User: What is the target, and where does the binder sit on it?

Reply: The target is a rhodanese-like protein from Pseudomonadota, possibly one domain of a longer chain. The site combines a stretch near the N-terminus, a loop leading into a helix, and residues around a nearby short strand. All structures and binding effects here are computed, and none is measured.

User: The target sequence is: MNNRVLVSPSELAAMINREPMVLIDTRDAASYAEAHLPGAVNIHEIFTYLATTTPEGLVALRDTFAQAFAKAGLSGRETALVYEQSMTTGFGQSCRGYVLLRYLGYPRDKIRILHGGYNAWRNAGLPSHQ

The starting binder, a 120-residue nanobody, is: DVQLVESGGGLVQAGGSLGLSCAASGTILEILLMGWYRQAPGKQREMVATSSSDGSTEYADSAKGRFTISRDNAKNTVYLQMNSLKPEDTAVYYCNYMLDLDDRSAGEYWGQGTQVTVSS

Structure prediction before any mutation:
């Protein structure tokens, strides 16, 4: 039994062709506009949103991201793939995306993270969109 | 609730070896990703090695062939064996974990760091 959260660029490239996926780019809008994974949706708020633990703050968090993820195409049946620019200084943006999806009840086995982020995808020579 | 404790840092002569460990305490469902990062004075923190839950590893070019990351899932502990140390390896080394805590929650945690100093 293999609980794989991280996928390599080559694994992701194969998965895109085999199963329904939503690719979520957590980078800022300028980075996304310059180049992103094919079909990726930009949700920079995963990184920038200030989450509070008050009851009102948690409701706002839930409502904001439930709407954003649904608009991106997540229904519970698609594999959600989250990525950031790179993991050279940490993996906090990807982790925050994972945490949000788990909090909202997305199936644990349907959440993936691109190992090494966008830079690893580019360095593998895989195609990007604008 | 979850705490990471690094140990094993210290002073070592160039060419020597040092083993770091990082133990996670608390109630943990699964360690999804673990990593060692380092930061030298005046420099940006950089990845040294990572290990995912499926056992796959990644190393920075500066670490390949000299450093080995390993894990003991029963002890929630990650290790970094550092061989052939060079003065440029001098830095504070941090462990970083991405964890599932239970069926509904997850988080990212950093250790406080352990100093490694390599003398010439």
């Amino acid at each position: 039994m293999n609980n794989r959260v991280l996928v390599s660029p080559s694994e992701l490239a194969a998965m895109i062709n085999r199963e329904p996926m939503v690719l979520i780019d957590t980078r800022d809008a300028a980075s996304y506009a310059e180049a992103h994974l094919p079909g990726a949706v930009n949700i920079h708020e995963i990184f920038t949103y200030l989450a509070t633990t008050t009851p009102e703050g948690l409701v706002a968090l839930r409502d904001t991201f439930a709407q954003a993820f649904a608009k991106a195409g997540l229904s519970g049946r698609e594999t959600a793939l989250v990525y950031e620019q790179s993991m050279t200084t940490g993996f906090g943006q990807s982790c925050r995306g994972y945490v949000l999806l788990r909090y909202l009840g997305y199936p644990r086995d349907k959440i993936r993270i691109l190992h090494g982020g966008y830079n690893a995808w580019r360095n593998a020579g895989l195609p990007s969109h604008q | 609730d979850v705490q990471l404790v690094e140990s094993g840092g210290g002073l070592v002569q160039a060419g020597g070896s040092l083993g770091l460990s990082c133990a996670a305490s608390g109630t943990i469902l699964e360690i999804l990703l673990m990593g060692w990062y380092r930061q030298a004075p005046g420099k940006q923190r950089e990845m040294v090695a990572t290990s995912s839950s499926d056992g796959s590893t990644e190393y920075a070019d500066s670490a390949k062939g000299r450093f080995t990351i390993s894990r003991d899932n029963a002890k929630n502990t990650v290790y970094l064996q550092m061989n052939s140390l060079k003065p440029e390896d001098t830095a504070v080394y941090y462990c970083n974990y991405m964890l599932d805590l239970d069926d509904r929650s997850a988080g990212e945690y950093w250790g406080q760091g352990t100093q490694v100093t390599v003398s010439s």

Positions are numbered sequentially along each chain, without an antibody scheme. What does the binder mutation S53E in CDR2 do?

Reply: It is predicted to boost binding. The serine hydrogen-bonds to the backbone of target N3, whereas the glutamate lies against target R4 and hydrogen-bonds to the backbone of V5. Elsewhere, binder D100 loses its packing against target R108 but keeps the salt bridge. The longer side chain probably fits this stretch better, and its negative charge may suit the neighbouring arginine, although no salt bridge appears. This candidate becomes the template, the design that further mutations build on.

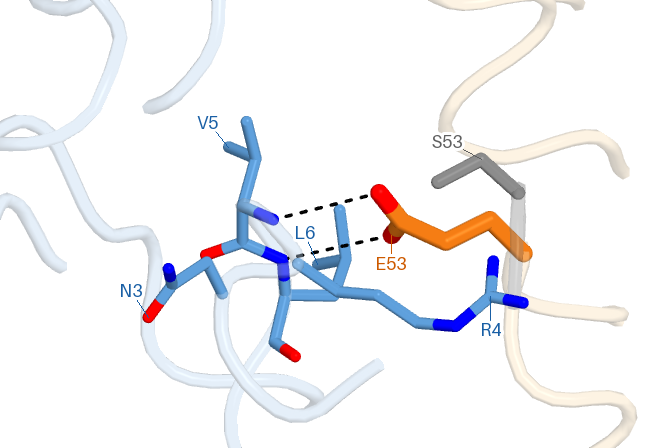
S53E beside target N3, R4, V5 and L6, with the old side chain in gray, the new one in orange and target residues in blue. The close-ups each come from a single predicted structure, whose polar contacts are dashed; the description keeps to bonds found in a majority of the models.

User: What about E30W in CDR1?

Reply: This mutation is predicted to diminish binding sharply. Binder E30 forms a salt bridge with target R108, and tryptophan can only rest against that arginine. The binder also shifts, losing contacts from its L33, Q44 and M47 to target M87, T89 and T88, respectively. The charge pair may help hold the whole orientation, so the template keeps E30.

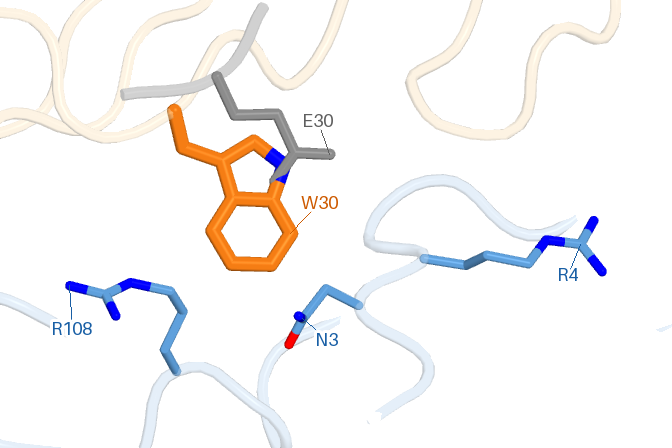
E30W with target N3, R4 and R108.

User: How does M98F in CDR3 fare?

Reply: The candidate is predicted to diminish binding. Binder M98 nestles against target F91, C95 and I113. Phenylalanine keeps all of these and adds target Y98, so the contacts alone do not explain the decline. A flexible methionine may fit this hydrophobic patch more comfortably than a rigid ring, and it stays.

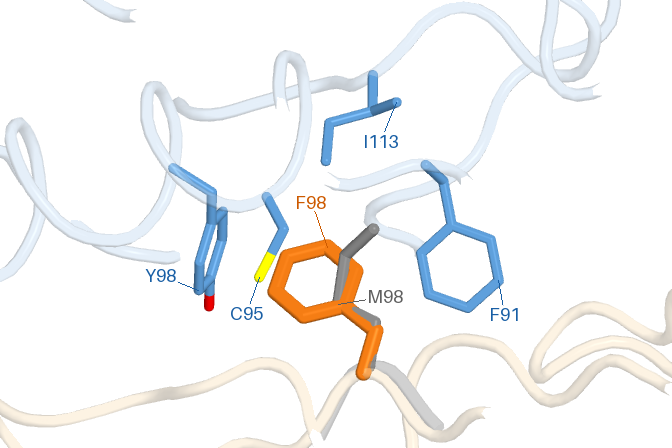
M98F among target F91, C95, Y98 and I113.

User: And S52P in CDR2?

Reply: Predicted binding is essentially unchanged. The serine sits against target L6, and proline keeps that contact while also reaching target H115. A compact ring seems to be tolerated here, but the extra contact brings no clear benefit, and the template retains serine.

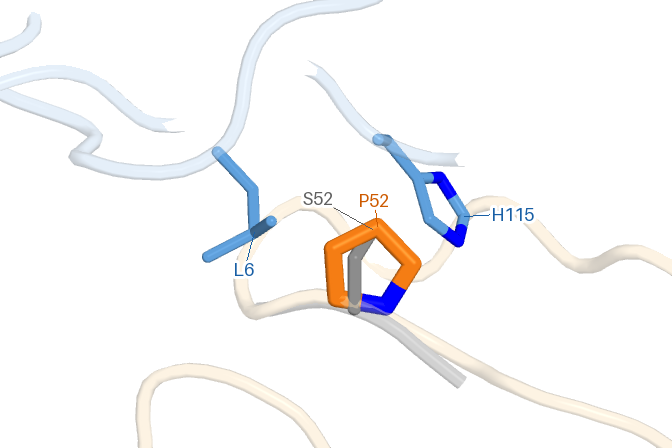
S52P next to target L6 and H115.

User: What happens with G35N in CDR1?

Reply: It is predicted to diminish binding by a wide margin. The glycine has no stable contact with the target, while asparagine meets target F91. Binder M98 gains contact with target Y98, but binder L33, M47 and S52 lose theirs with target M87, T88 and L6. A polar side chain beside that aromatic ring probably crowds the surrounding interface. Glycine stays.

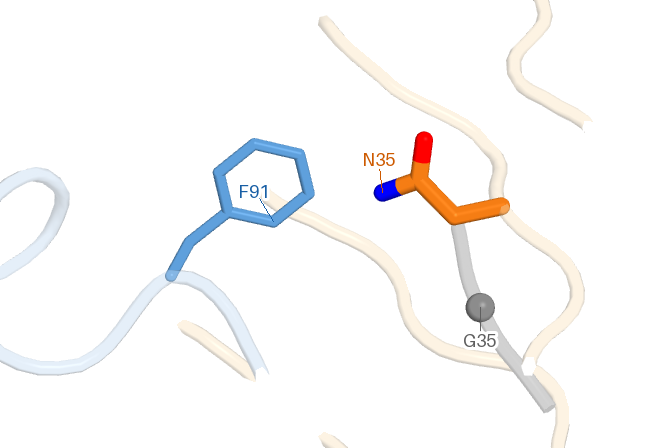
G35N beside target F91.

User: What does E53Y do?

Reply: The mutation is predicted to diminish binding greatly. The glutamate's contact with target R4 and its hydrogen bond to the V5 backbone both vanish, and tyrosine merely grazes V5. Binder D54, Q44 and E108 also lose their packing against target R4, T89 and F91. The ring apparently cannot reproduce the glutamate's polar fit, so the template keeps E53.

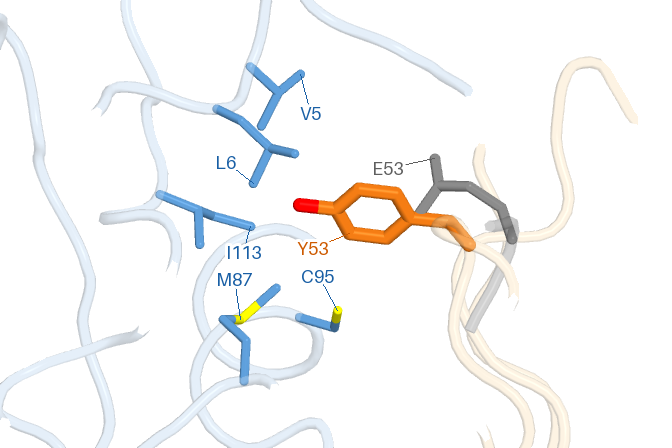
E53Y with target V5, L6, M87, C95 and I113, with the old binder laid onto the new pose.

User: How about S56T in CDR2?

Reply: It leaves predicted binding about where it was. Serine and threonine both only brush target H115, so the added methyl group seems to have little to act on. The mutation is not carried forward.

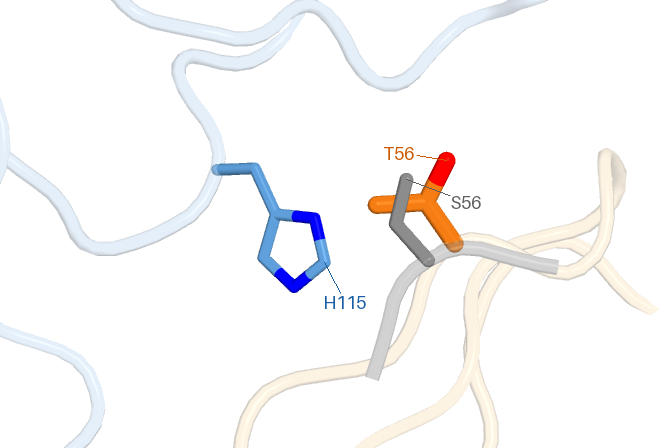
S56T near target H115.

User: And E58L, also in CDR2?

Reply: This candidate is predicted to boost binding. The glutamate makes only glancing contact with target H115, whereas leucine packs against it. A histidine ring offers a flat surface that a nonpolar side chain can cover, and leucine may also avoid the cost of partly shielding a charge from water. The template now carries both S53E and E58L.

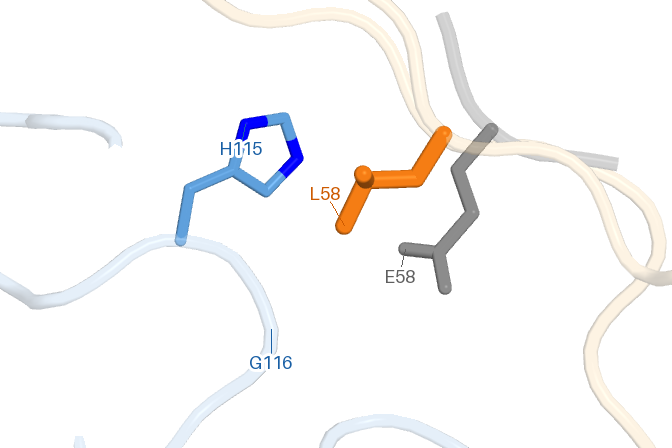
E58L with target H115 and G116.

User: What does E30W do on this template?

Reply: Here too it is predicted to diminish binding severely. The salt bridge to target R108 disappears, and the tryptophan hardly reaches the arginine. The same result on both templates supports the inference that this position needs its charge more than added surface. E30 remains.

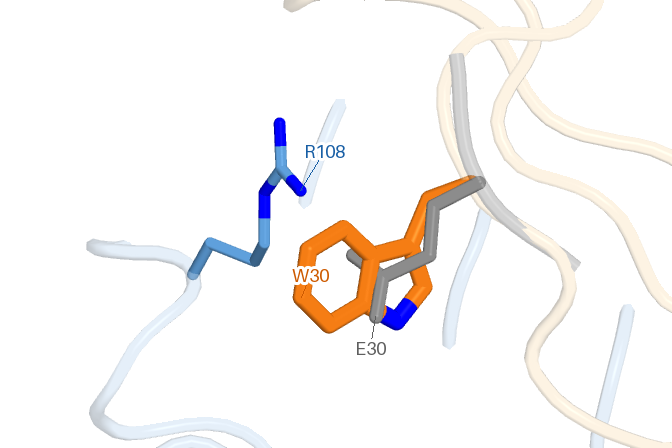
E30W near target R108.

User: What about S52Y?

Reply: It is predicted to diminish binding heavily. The serine rests against target L6, but the tyrosine candidate has no reliably modelled placement on the target, so its contacts cannot be described. Since proline is tolerated, a plausible reading is that this spot has room only for compact residues. The template keeps serine.

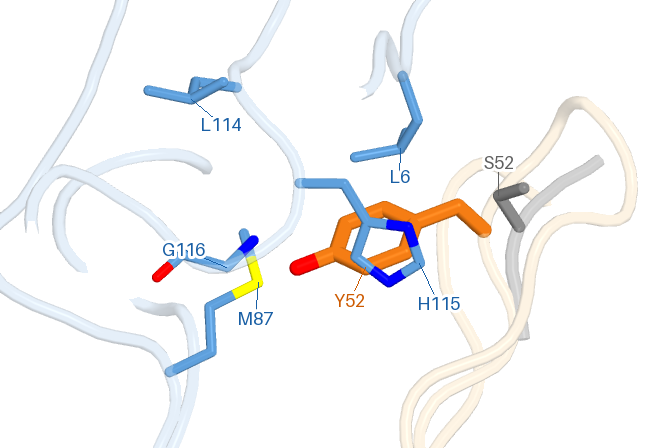
S52Y laid onto the earlier design's pose, with target L6, M87, L114, H115 and G116.

User: How does M98I fare?

Reply: This mutation is predicted to diminish binding substantially. Isoleucine still touches target F91 and C95, but loses the methionine's contact with I113. It is shorter and branches near the backbone, which probably limits its reach. Phenylalanine keeps I113 and suffers less, suggesting that both reach and shape matter. Methionine stays.

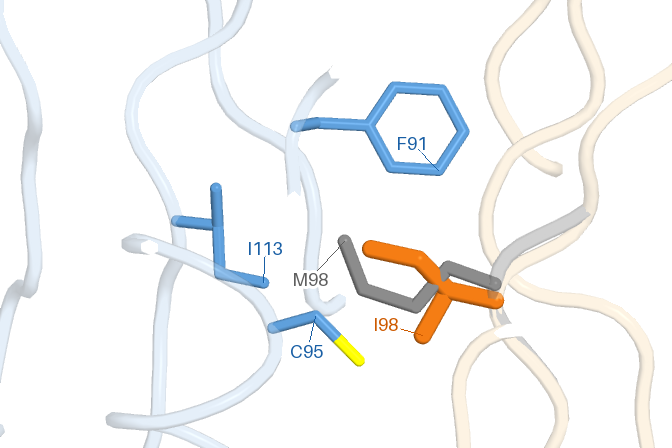
M98I with target F91, C95 and I113.

User: And D103E in CDR3?

Reply: The prediction shows no appreciable change in binding. With either residue, the binder hydrogen-bonds to target R102 through its own backbone, which likely explains why a longer side chain matters little. The template keeps aspartate.

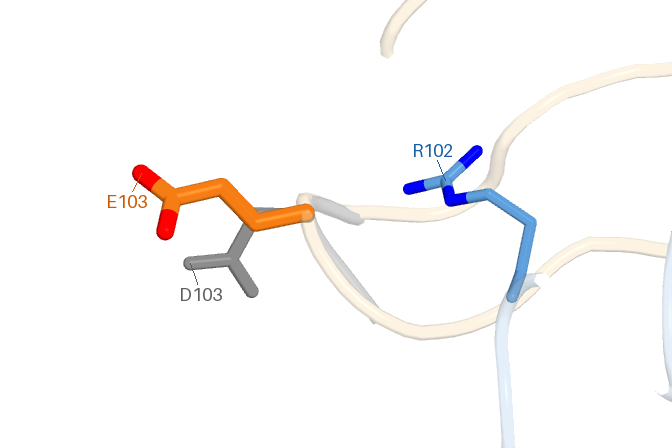
D103E beside target R102.

User: What happens with E53W?

Reply: The candidate is predicted to diminish binding markedly. Tryptophan leans on target N3, giving up the glutamate's contact with R4 and its hydrogen bond to V5. Binder M98 picks up target Y98, but binder L33 loses target M87 and H115. As with tyrosine, aromatic bulk appears to be a poor substitute for that polar fit, and E53 is retained.

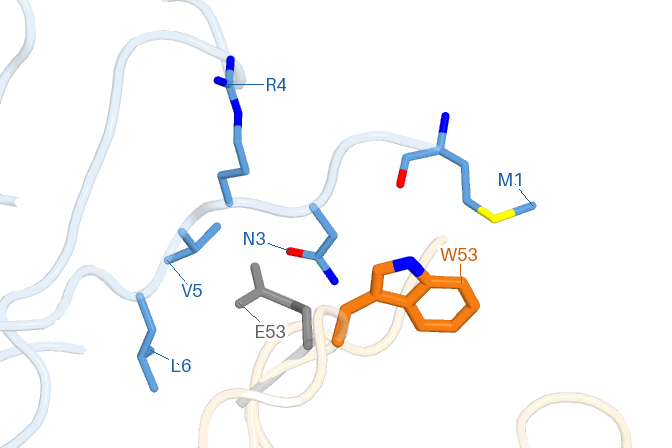
E53W along target M1, N3, R4, V5 and L6.

User: What does L32Y in CDR1 do?

Reply: It is predicted to diminish binding. The leucine packs against target V5 and Y98. Tyrosine preserves both contacts and adds hydrogen bonds to target Y98 and R108, so the contacts give no clear reason for the result. The new bonds may not repay the cost of accommodating a larger, more polar group. Leucine stays.

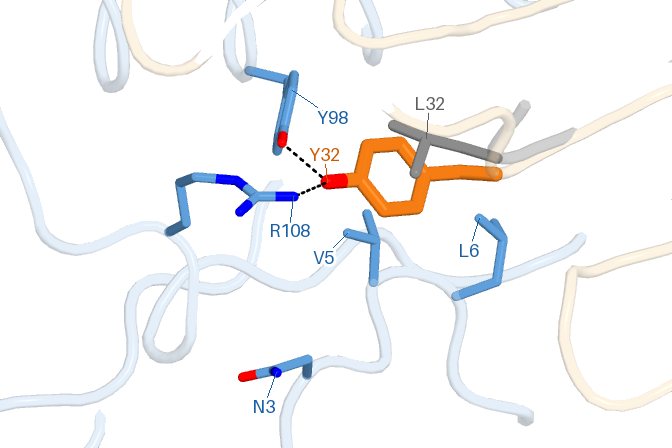
L32Y among target N3, V5, L6, Y98 and R108.

User: How about E108G in the binder's CDR3?

Reply: Predicted binding holds roughly steady. The glutamate lies against target F91 and C95, while glycine keeps only a faint contact with C95. That packing seems to contribute little overall, perhaps because a charged side chain is an indifferent partner for nonpolar residues. The template is unchanged.

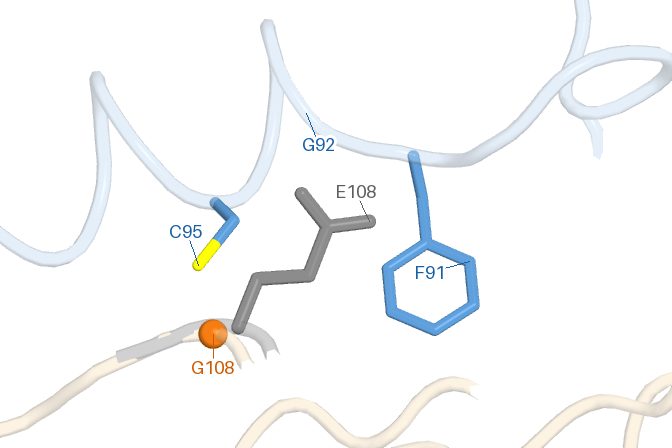
E108G with target F91, G92 and C95.

User: And D100E in CDR3?

Reply: This mutation is predicted to diminish binding. The aspartate packs against and hydrogen-bonds to target Y98, and forms salt bridges with target R102 and R108. Glutamate keeps all of this and adds packing against R108, while binder E108 gains hydrogen bonds to the backbone of target F91 and G92. However, the backbone of binder D102 loses its hydrogen bond to target R102. The extra length may nudge the loop out of its preferred shape, so D100 remains.

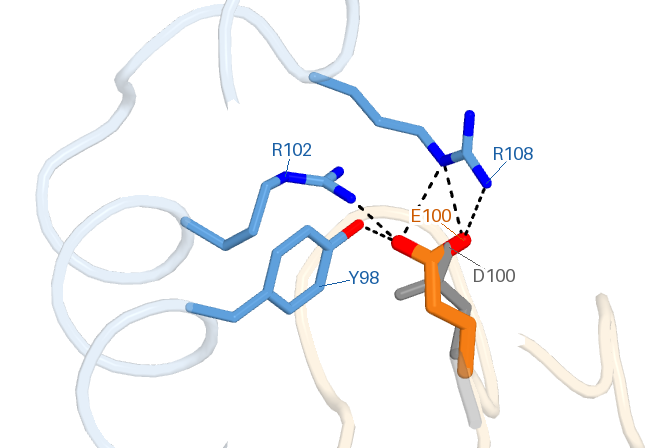
D100E with target Y98, R102 and R108.

User: What about A106V in CDR3?

Reply: The candidate is predicted to diminish binding. Alanine touches target Y98, and valine touches both Y98 and C95. Binder D103 gains salt bridges with target R102 and R108, and binder E108 gains contact with target G90. Yet binder L32 and D100 both lose their hold on target Y98, including D100's hydrogen bond. The larger side chain probably disturbs the arrangement around that tyrosine, and the template keeps alanine.

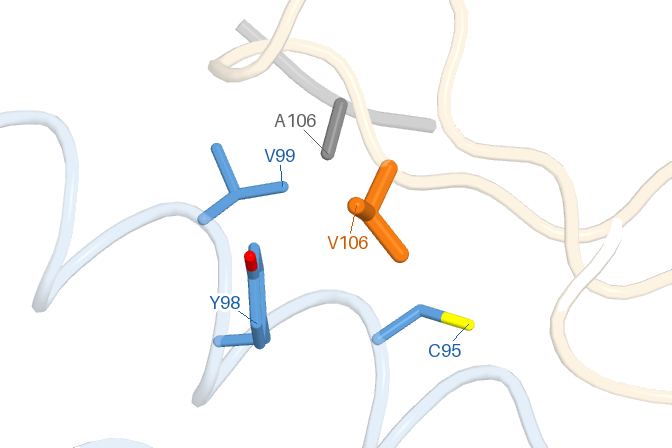
A106V beside target C95, Y98 and V99.

User: What does E53P do?

Reply: It is predicted to diminish binding strongly. Proline only skims target N3, with none of the glutamate's contacts to R4 and V5, and binder L33 loses target H115. A potentially repulsive approach between binder D54 and target E11 also disappears, evidently without making up for this. Like tyrosine and tryptophan, proline loses the hydrogen bond to the V5 backbone, which suggests that bond matters. E53 stays.

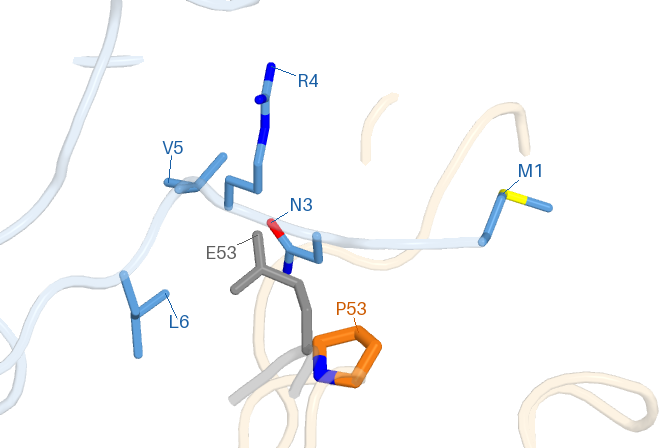
E53P along target M1, N3, R4, V5 and L6.

User: Which design comes out best overall?

Reply: The template carrying S53E and E58L does. Together, these mutations are predicted to boost binding greatly over the starting nanobody, and the interface is modelled with confidence.

Its sequence is: DVQLVESGGGLVQAGGSLGLSCAASGTILEILLMGWYRQAPGKQREMVATSSEDGSTLYADSAKGRFTISRDNAKNTVYLQMNSLKPEDTAVYYCNYMLDLDDRSAGEYWGQGTQVTVSS

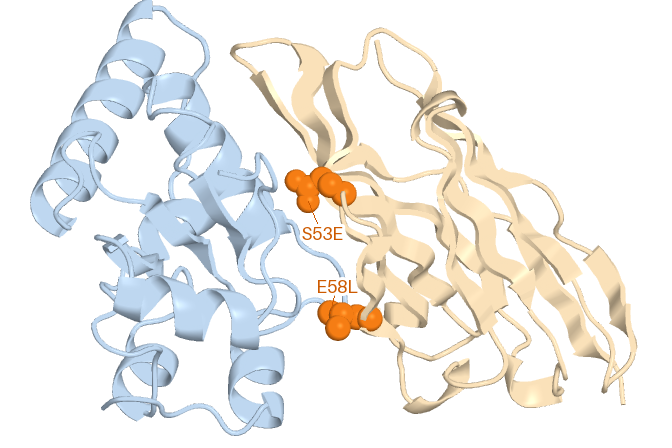
The whole final complex, with the target in pale blue, the binder in pale orange and the S53E and E58L side chains as orange spheres.

User: So what does this target want from a binder?

Reply: The predictions favor acidic side chains facing the target's arginines. Binder E30 pairs with target R108, and D100 pairs with both R102 and R108, where aspartate is preferred to glutamate. Binder D54 pairs with target R4, while E53 lies along that arginine and bonds to the V5 backbone.

On the nonpolar surfaces, they favor fit over bulk: methionine at binder 98 for target F91, C95 and I113, leucine at 58 for target H115, and leucine at 32 with alanine at 106 around target Y98. Binder L33 and T50 also meet target H115, and framework residues Y37, R45 and M47 hydrogen-bond to the backbone of the target's M87 to T89 loop, though no mutation probes these positions.

Binder positions 56, 103 and 108 tolerate the substitutions tried, and 52 accepts proline. The predictions argue against aromatic rings at binder 30, 32, 52, 53 and 98, proline at 53, isoleucine at 98, and enlarging G35 or A106. They favor preserving the existing charge pairs and close fits over simply adding contacts.